User: The target is a helix-turn-helix transcriptional regulator from Pseudonocardiaceae.

Target sequence: MDPQGVMEDDRVRALLRALVRRVHELGPSGGVPLLDTEELGVRCLLLPMNPEPVDVLSPREREIARMVGLGHTNKMIAAVLEISLYTVSTHLRRIFAKLDVSTRAAMVAVLSDNHGLPKSG

Starting antibody Fv, numbered sequentially along each chain: VH: QVQLVQSGSELKKPGASVKVSCKASGYNFRDYKINWVRQAPGQGLEWMGWIDPFTGEPTYAQGFTGRFVFSLDTSVSTAYLQISSLKAEDTAVYYCARFYLDDFDDEDDEDYEDVWGQGTTVTVSS VL: DIQMTQSPSTLSASVGDRVTITCRASQSVRKWLAWYQQKPGKAPKLLIYKASTLASGVPSRFSGSGSGTEFTLTISSLQPDDFATYYCQQDFYTTLTFGQGTKLEIK

Computed backbone of the complex, before any changes:
Amino acid sequence: MDPQGVMEDDRVRALLRALVRRVHELGPSGGVPLLDTEELGVRCLLLPMNPEPVDVLSPREREIARMVGLGHTNKMIAAVLEISLYTVSTHLRRIFAKLDVSTRAAMVAVLSDNHGLPKSG
Amino acid sequence: QVQLVQSGSELKKPGASVKVSCKASGYNFRDYKINWVRQAPGQGLEWMGWIDPFTGEPTYAQGFTGRFVFSLDTSVSTAYLQISSLKAEDTAVYYCARFYLDDFDDEDDEDYEDVWGQGTTVTVSS
Amino acid sequence: DIQMTQSPSTLSASVGDRVTITCRASQSVRKWLAWYQQKPGKAPKLLIYKASTLASGVPSRFSGSGSGTEFTLTISSLQPDDFATYYCQQDFYTTLTFGQGTKLEIK
């Protein structure tokens, strides 16, 4: 039986629905992936179909993006996070690359359209 | 072990070009900027700029925005410094370096490493 | 552009002496100052970062202090191996700057 035939089984489908429902019930704070384990003798990986733009950012990048969305300057971000302007600038350039934008305003727009400016982790 | 290995010394005439290579090993090349530092004979260290392998974007110090070009070949973890229209005052040792500042996203507060290439002497004389 | 000015330019001292090198920034660099040692024919070696944190493998006779615009490197008891040129570097701003260097000559 090919992999698509396995998915067409009614009991397999029911178990998968129950698994997805239970994973959602357990925690909204999960990162990507929602589940990743090898304890069962296979790798079980559960990925959301439509990841939010914020999901490609690191935790530090999310903090910086949030502060930019609040109107903080790079000097203030550097002071609050106790990092250098050099480091803030590097983060912003990498955030722009990950989101395929070129300005602070565009970054904020992309993240705000999904109501996904950085979630508390 | 983290290493930066540079190409060998060059002797050039004024007006020629030179391309210095800097091959990285022992770490994920895309995670760290490569800095270029010049030291003319008997002189101090002079920061020329950096290139970020993650974005491909160079940044040049004032005074290095013309004849100096930073580039990368990420398939071989190598950074390049190209100097065109060489002048006698370009005679110097050129270093590539990975500075300790570039590891800032990881959760661990472990010590960072500062890594320098061995230097490449470029001599420009008639 | 930020300027970094070291003093003195040359310092002569004897083995066992306590020596102090200063570095001044034209604008605040907060704590983001590094100290490097360079011996002839070799690449620079990081001694201190974030003003006062000793790099791995650096002898405890080296120490750094300061914040804002004024910083010092201190060698508490000078050893023959410490003959070298010392550079400060600010790494707070988006462009980096080395000081002009201090040559330490051992008598």

All structures and binding outcomes here come from predictions of the complex, not from measurements.

What does heavy-chain Asn35→Lys do in the first round?

Model: Computed binding goes up. This CDR-H1 asparagine only grazes target Tyr86, and the lysine has no lasting contact, so the benefit appears indirect. Heavy-chain Trp50, Phe99 and the backbone of Tyr100 now engage Tyr86, while light-chain Leu96 leaves it and Trp50 leaves target Arg93. This design becomes the parent, the basis for further swaps.

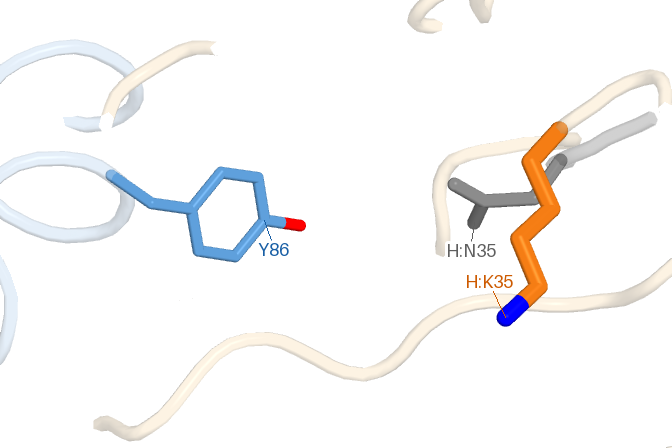
Heavy-chain Asn35→Lys near target Tyr86, with the old side chain gray, the new one orange and the target blue. Only one of the repeated predictions is pictured each time, with dashes for its possible hydrogen bonds; the description keeps to bonds found in a majority of the models.

User: What about heavy-chain Asp52→Pro + Thr55→Ser + Leu101→Arg, with light-chain Phe92→Leu?

Model: Computed binding falls sharply, so the parent stays. In the parent, heavy-chain Asp52 forms a salt bridge with target Arg94, Thr55 rests against that arginine, and Leu101 meets target Thr87 and Thr90. Light-chain Phe92 covers target Ser84 and Leu85. The variant cannot be placed reliably. Losing the salt bridge may hurt, but no single swap can be blamed.

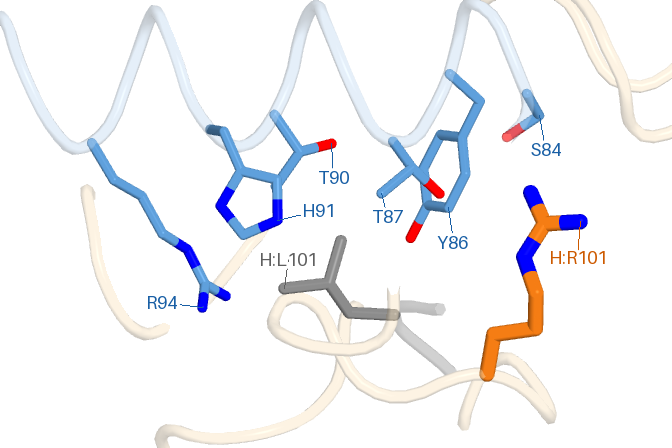
Heavy-chain Leu101→Arg, overlaid on the parent's pose, with target Ser84, Tyr86, Thr87, Thr90, His91 and Arg94.

User: And light-chain Arg30→Tyr + Tyr93→Trp?

Model: The pair sends computed binding far down and is dropped. In the parent, Arg30 in CDR-L1 touches target Ala79, and Tyr93 in CDR-L3 lies against target Leu85. The new rings may fit poorly, but without a trustworthy pose the cause stays open.

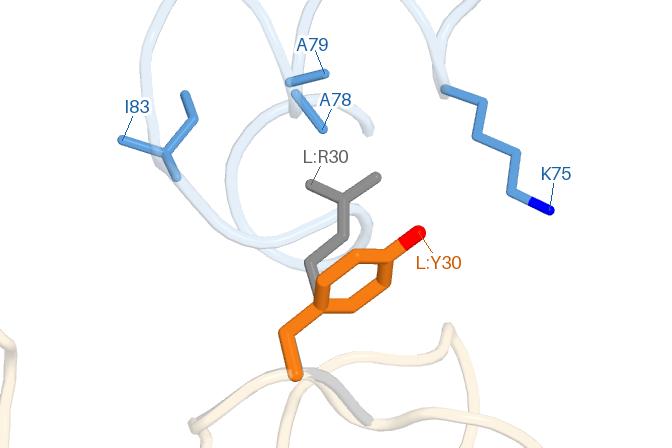
Light-chain Arg30→Tyr, overlaid on the parent's pose, with target Lys75, Ala78, Ala79 and Ile83.

User: How does heavy-chain Asp52→Glu + Phe54→His + Thr55→Ser + Phe99→Leu fare?

Model: There is a large drop in computed binding, and the parent stands. The three CDR-H2 swaps all alter residues that meet target Arg94, with Phe54 also reaching target Lys98, while Phe99 in CDR-H3 contacts target Tyr86. Glutamate keeps the charge, so shape around Arg94 may matter too, though the variant's placement is too uncertain to tell.

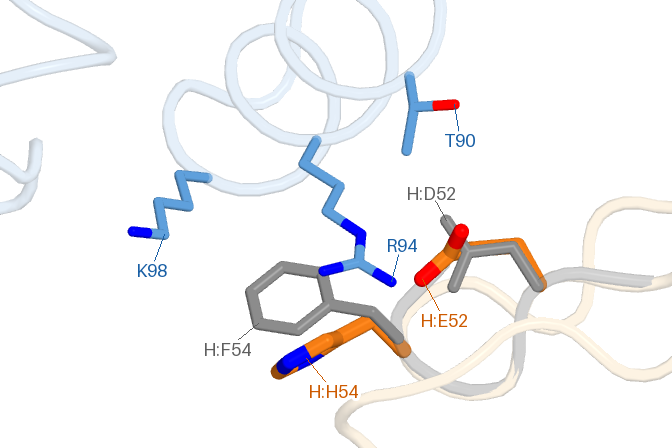
Heavy-chain Asp52→Glu + Phe54→His, overlaid on the parent's pose, with target Thr90, Arg94 and Lys98.

User: What happens with heavy-chain Tyr100→Ser + light-chain Phe92→Trp?

Model: Computed binding goes down steeply, and neither swap is kept. Ser100 loses the backbone hydrogen bond to target Tyr86. Trp92 retains the phenylalanine's contacts and adds target Ala78, while light-chain Arg30 leaves target Ala79 and light-chain Leu96 returns to Tyr86. These modest shifts do not clearly explain so large a loss.

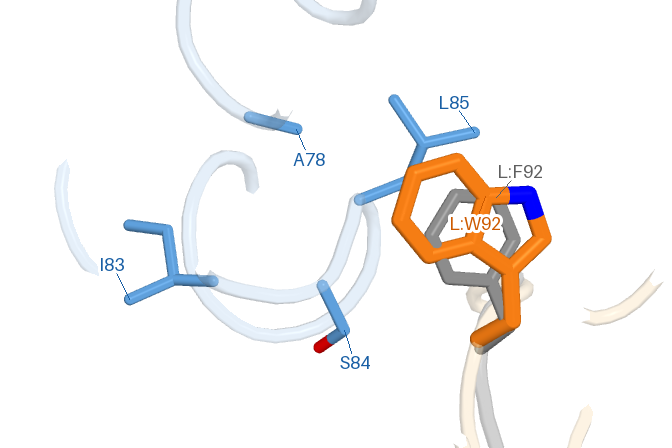
Light-chain Phe92→Trp with target Ala78, Ile83, Ser84 and Leu85.

User: And light-chain Phe92→Ile alone?

Model: That lowers computed binding greatly, so Phe92 stays. This CDR-L3 residue lies against target Ser84 and Leu85, and its backbone hydrogen-bonds to the backbone of Leu85 and Tyr86. No dependable pose emerges with isoleucine. A side chain that branches next to the backbone probably supports this close approach less well than a flat ring does.

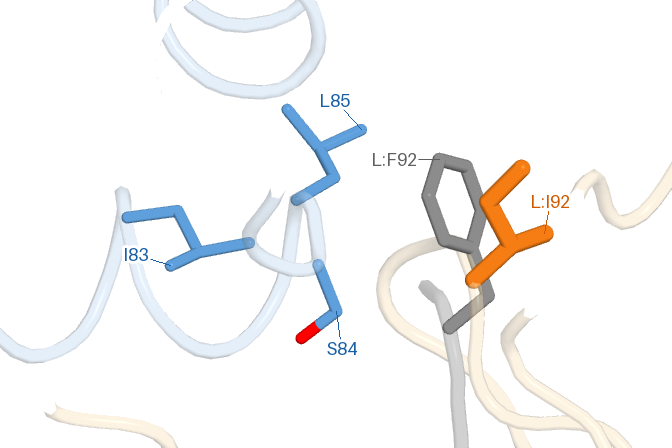
Light-chain Phe92→Ile with target Ile83, Ser84 and Leu85.

User: The next round is heavy-chain Lys33→Asn + light-chain Asp91→Glu. What follows?

Model: Computed binding rises, and both swaps enter the parent. Lys33 in CDR-H1 leans on target Tyr86 and Thr90 and hydrogen-bonds to Thr90, whereas the shorter, neutral asparagine hydrogen-bonds to both. Heavy-chain Trp50 and Thr59 also pick up target Arg93. Light-chain residue 91 only brushes target Ser84 and Tyr86 in either form. The contacts point toward Asn33, but its effect is not isolated.

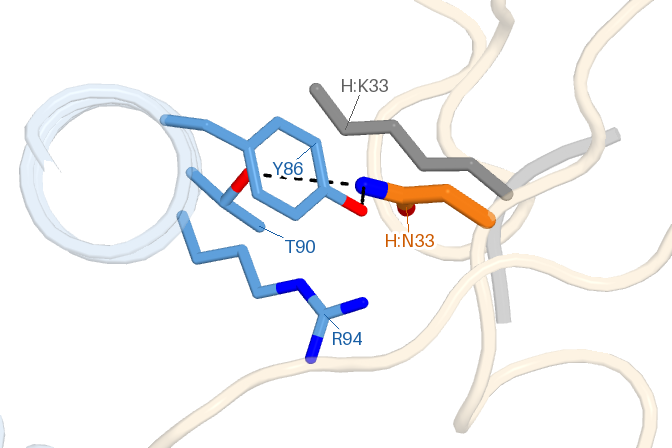
Heavy-chain Lys33→Asn with target Tyr86, Thr90 and Arg94.

User: What does light-chain Thr94→Ile do?

Model: Computed binding holds about level, so the parent keeps threonine. That CDR-L3 residue skims target Leu85, Tyr86 and Ser89. The more hydrophobic isoleucine settles against Tyr86, but extra contact with an already well-surrounded ring seems to add little.

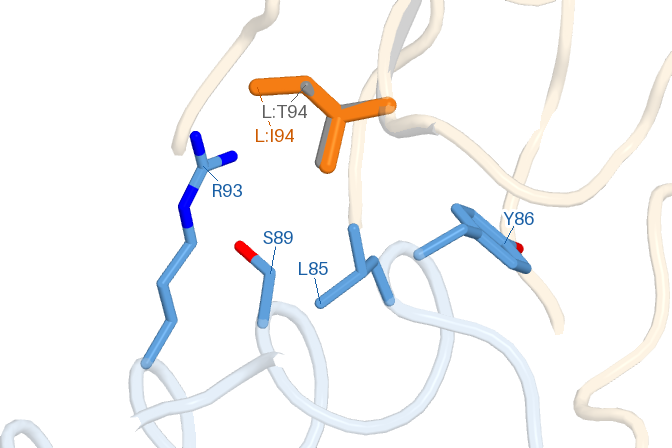
Light-chain Thr94→Ile with target Leu85, Tyr86, Ser89 and Arg93.

User: How about heavy-chain Asn33→Tyr + light-chain Thr94→Asn?

Model: Computed binding drops a long way, and the pair is discarded. Tyr33 hydrogen-bonds to target Thr90 and Arg93 but gives up target Tyr86, which light-chain Asn94 now touches. Heavy-chain Trp50 loses Arg93, and heavy-chain Asp102 loses hydrogen bonds to target Ser84 and Thr87. The bulky tyrosine may displace its neighbours, although either swap could contribute.

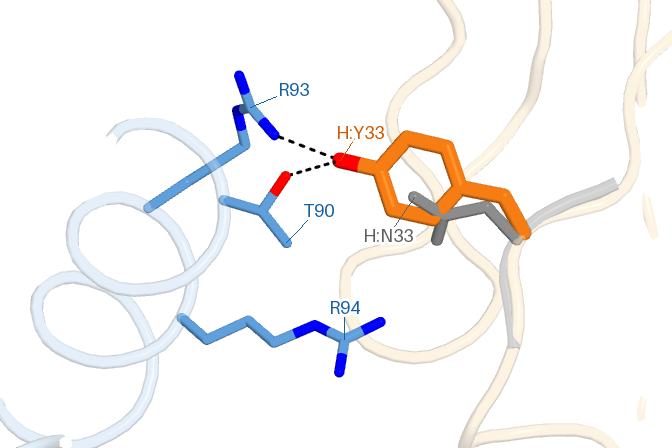
Heavy-chain Asn33→Tyr, with the parent overlaid on the new pose, beside target Thr90, Arg93 and Arg94.

User: And heavy-chain Thr55→Asp + Tyr100→Asp?

Model: Together they cut computed binding heavily, leaving the parent in place. Asp55 trades threonine's contact with target Arg93 and Arg94 for a salt bridge to Arg93, but heavy-chain Glu57 loses its own, suggesting that the acids compete. Asp100 loses the backbone hydrogen bond to target Tyr86, and heavy-chain Asn33 its bond to target Thr90. A new contact between heavy-chain Phe54 and target Ala97 apparently cannot compensate.

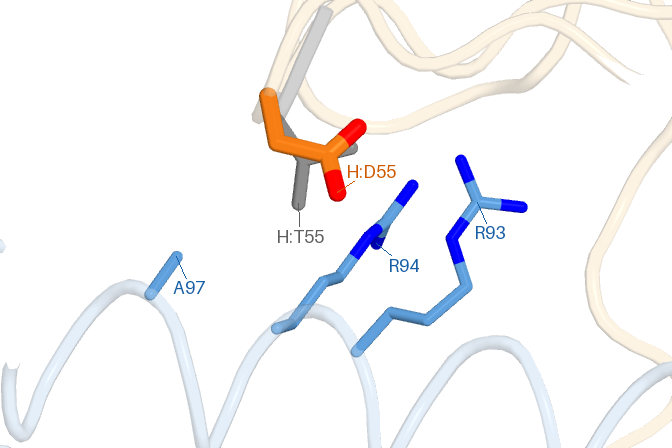
Heavy-chain Thr55→Asp with target Arg93, Arg94 and Ala97.

User: What comes of heavy-chain Trp50→Gly?

Model: Computed binding hardly moves, and Trp50 is retained. Removing this CDR-H2 ring removes its contacts with target Tyr86 and Arg93, and other contacts to both fall away too. New hydrogen bonds may offset that: heavy-chain Arg30 and Asn33 reach target Arg94, and the backbone of heavy-chain Asp103 reaches target Arg60.

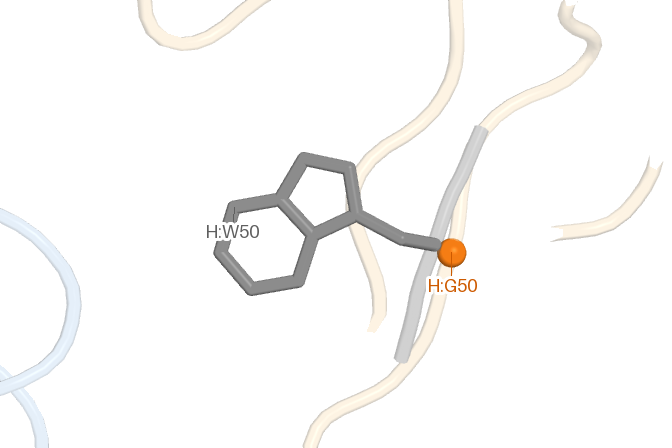
Heavy-chain Trp50→Gly, with the parent overlaid on the new pose.

User: And heavy-chain Glu57→Ser?

Model: There is no real change in computed binding, so the parent stands. The CDR-H2 glutamate forms a salt bridge with target Arg93, which serine scarcely reaches. That bridge seems dispensable, perhaps because heavy-chain Trp50 and Thr59 also hold the arginine.

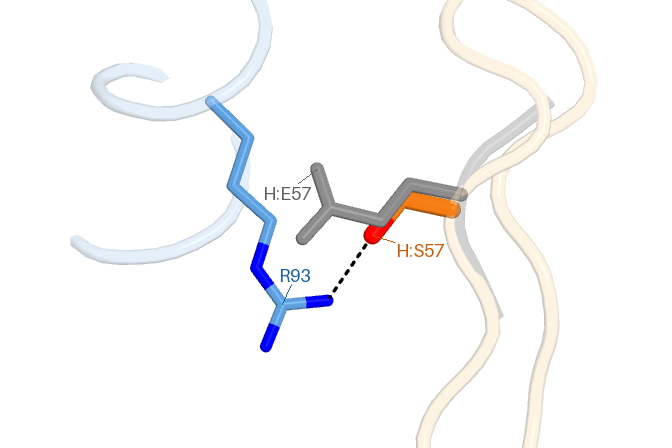
Heavy-chain Glu57→Ser with target Arg93.

User: What about heavy-chain Phe99→Leu + Asp103→Thr?

Model: Computed binding stays much the same, and neither CDR-H3 swap carries forward. Leucine still meets target Tyr86, though heavy-chain Tyr100 loses its bond there. Thr103 gives up a salt bridge to target Arg60 and a hydrogen bond to target His91. In possible compensation, heavy-chain Phe104 finds target Glu63 and Leu81, and heavy-chain Asn33 bonds to target Arg94.

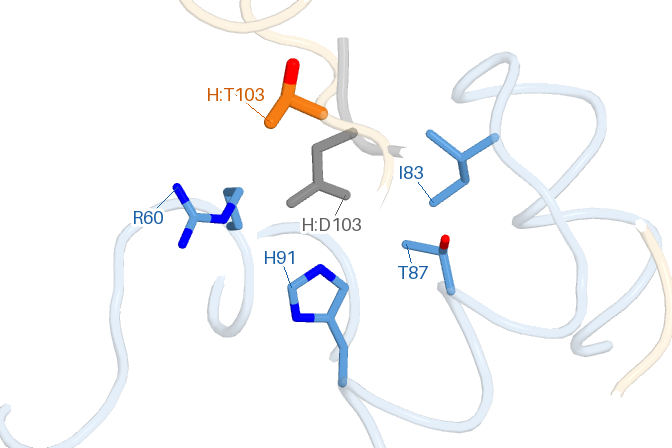
Heavy-chain Asp103→Thr with target Arg60, Ile83, Thr87 and His91.

User: How does heavy-chain Tyr100→Trp compare?

Model: It leaves computed binding roughly unchanged, so tyrosine stays. Tryptophan loses the backbone hydrogen bond to target Tyr86 and only grazes that residue. Losing this bond is therefore unlikely, by itself, to explain the drops in the rounds with serine or aspartate here.

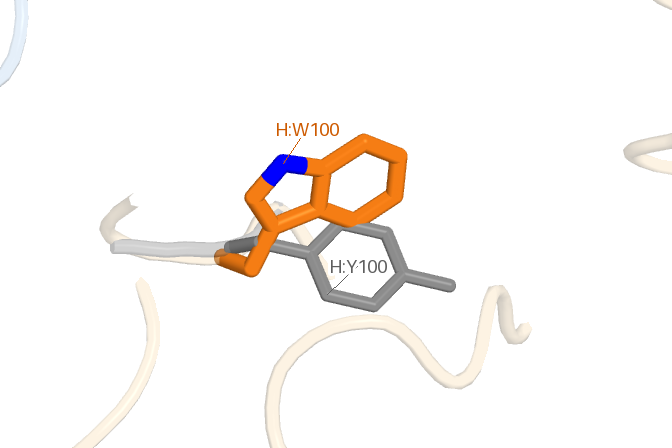
Heavy-chain Tyr100→Trp, with the parent overlaid on the new pose.

User: And heavy-chain Leu101→Ile + Phe104→Gln + Asp108→Asn, with light-chain Arg30→Val?

Model: Computed binding goes up, and all four swaps join the parent. In CDR-H3, residue 101 shifts from target Tyr86 to Thr87 while keeping Thr90. Gln104 hydrogen-bonds to the backbone of target Glu82, where phenylalanine has no stable partner. Residue 108 has no lasting contact either way, and light-chain Val30 lets go of target Ala79.

Heavy-chain Asp105 gains a salt bridge to target Arg60, despite nearing the like-charged target Glu63. The backbone of heavy-chain Arg30 bonds to target Arg94, while heavy-chain Asp102 loses bonds to target Ser84 and Thr87. The new polar contacts may outweigh the losses, but no one swap can take the credit.

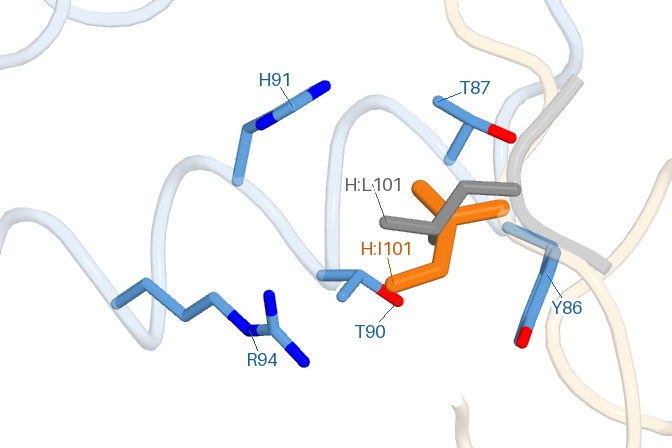
Heavy-chain Leu101→Ile with target Tyr86, Thr87, Thr90, His91 and Arg94.

User: Which design is best overall?

Model: The current parent, with a confidently modelled interface and computed binding far above the start. It carries heavy-chain Lys33→Asn + Asn35→Lys + Leu101→Ile + Phe104→Gln + Asp108→Asn and light-chain Arg30→Val + Asp91→Glu.

Its sequence: VH: QVQLVQSGSELKKPGASVKVSCKASGYNFRDYNIKWVRQAPGQGLEWMGWIDPFTGEPTYAQGFTGRFVFSLDTSVSTAYLQISSLKAEDTAVYYCARFYIDDQDDENDEDYEDVWGQGTTVTVSS VL: DIQMTQSPSTLSASVGDRVTITCRASQSVVKWLAWYQQKPGKAPKLLIYKASTLASGVPSRFSGSGSGTEFTLTISSLQPDDFATYYCQQEFYTTLTFGQGTKLEIK

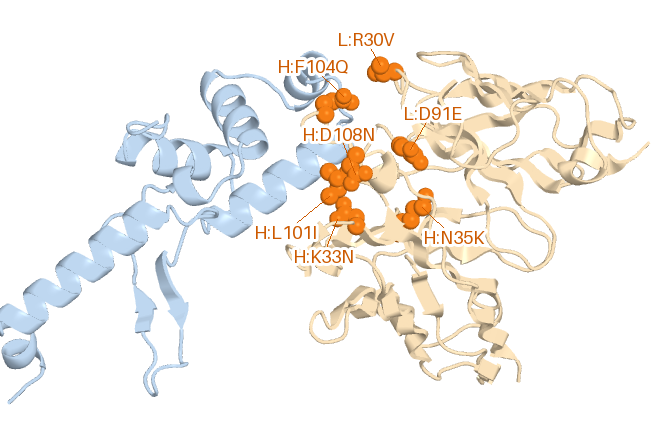
The final complex, with the target pale blue, the binder pale orange and side chains that differ from the start as orange spheres.

User: What does this target want from a binder?

Model: The predictions favor surrounding target Tyr86 and following its helix through Thr90 to Arg94. At one end, they favor phenylalanine at light-chain 92, pairing backbone to backbone with the target and flanked by light-chain Trp32 and Tyr93. In the middle, the best design has a small hydrogen-bonding residue at heavy-chain 33, lysine at 35 and hydrophobic side chains at 99 and 101. Target Arg94 meets an acid and a ring, heavy-chain Asp52 and Phe54, although these are never changed alone. Acids in CDR-H3 pair with target Arg60.

The predictions disfavor isoleucine at light-chain 92. With less certainty about the cause, they also disfavor combinations that rework CDR-H2 around Arg94, enlarge the rings at light-chain 92 or 93, put tyrosine at heavy-chain 33 or crowd acids around target Arg93. Heavy-chain Trp50 and Glu57 can each be trimmed with little change in computed binding, so a visible contact need not be an essential one.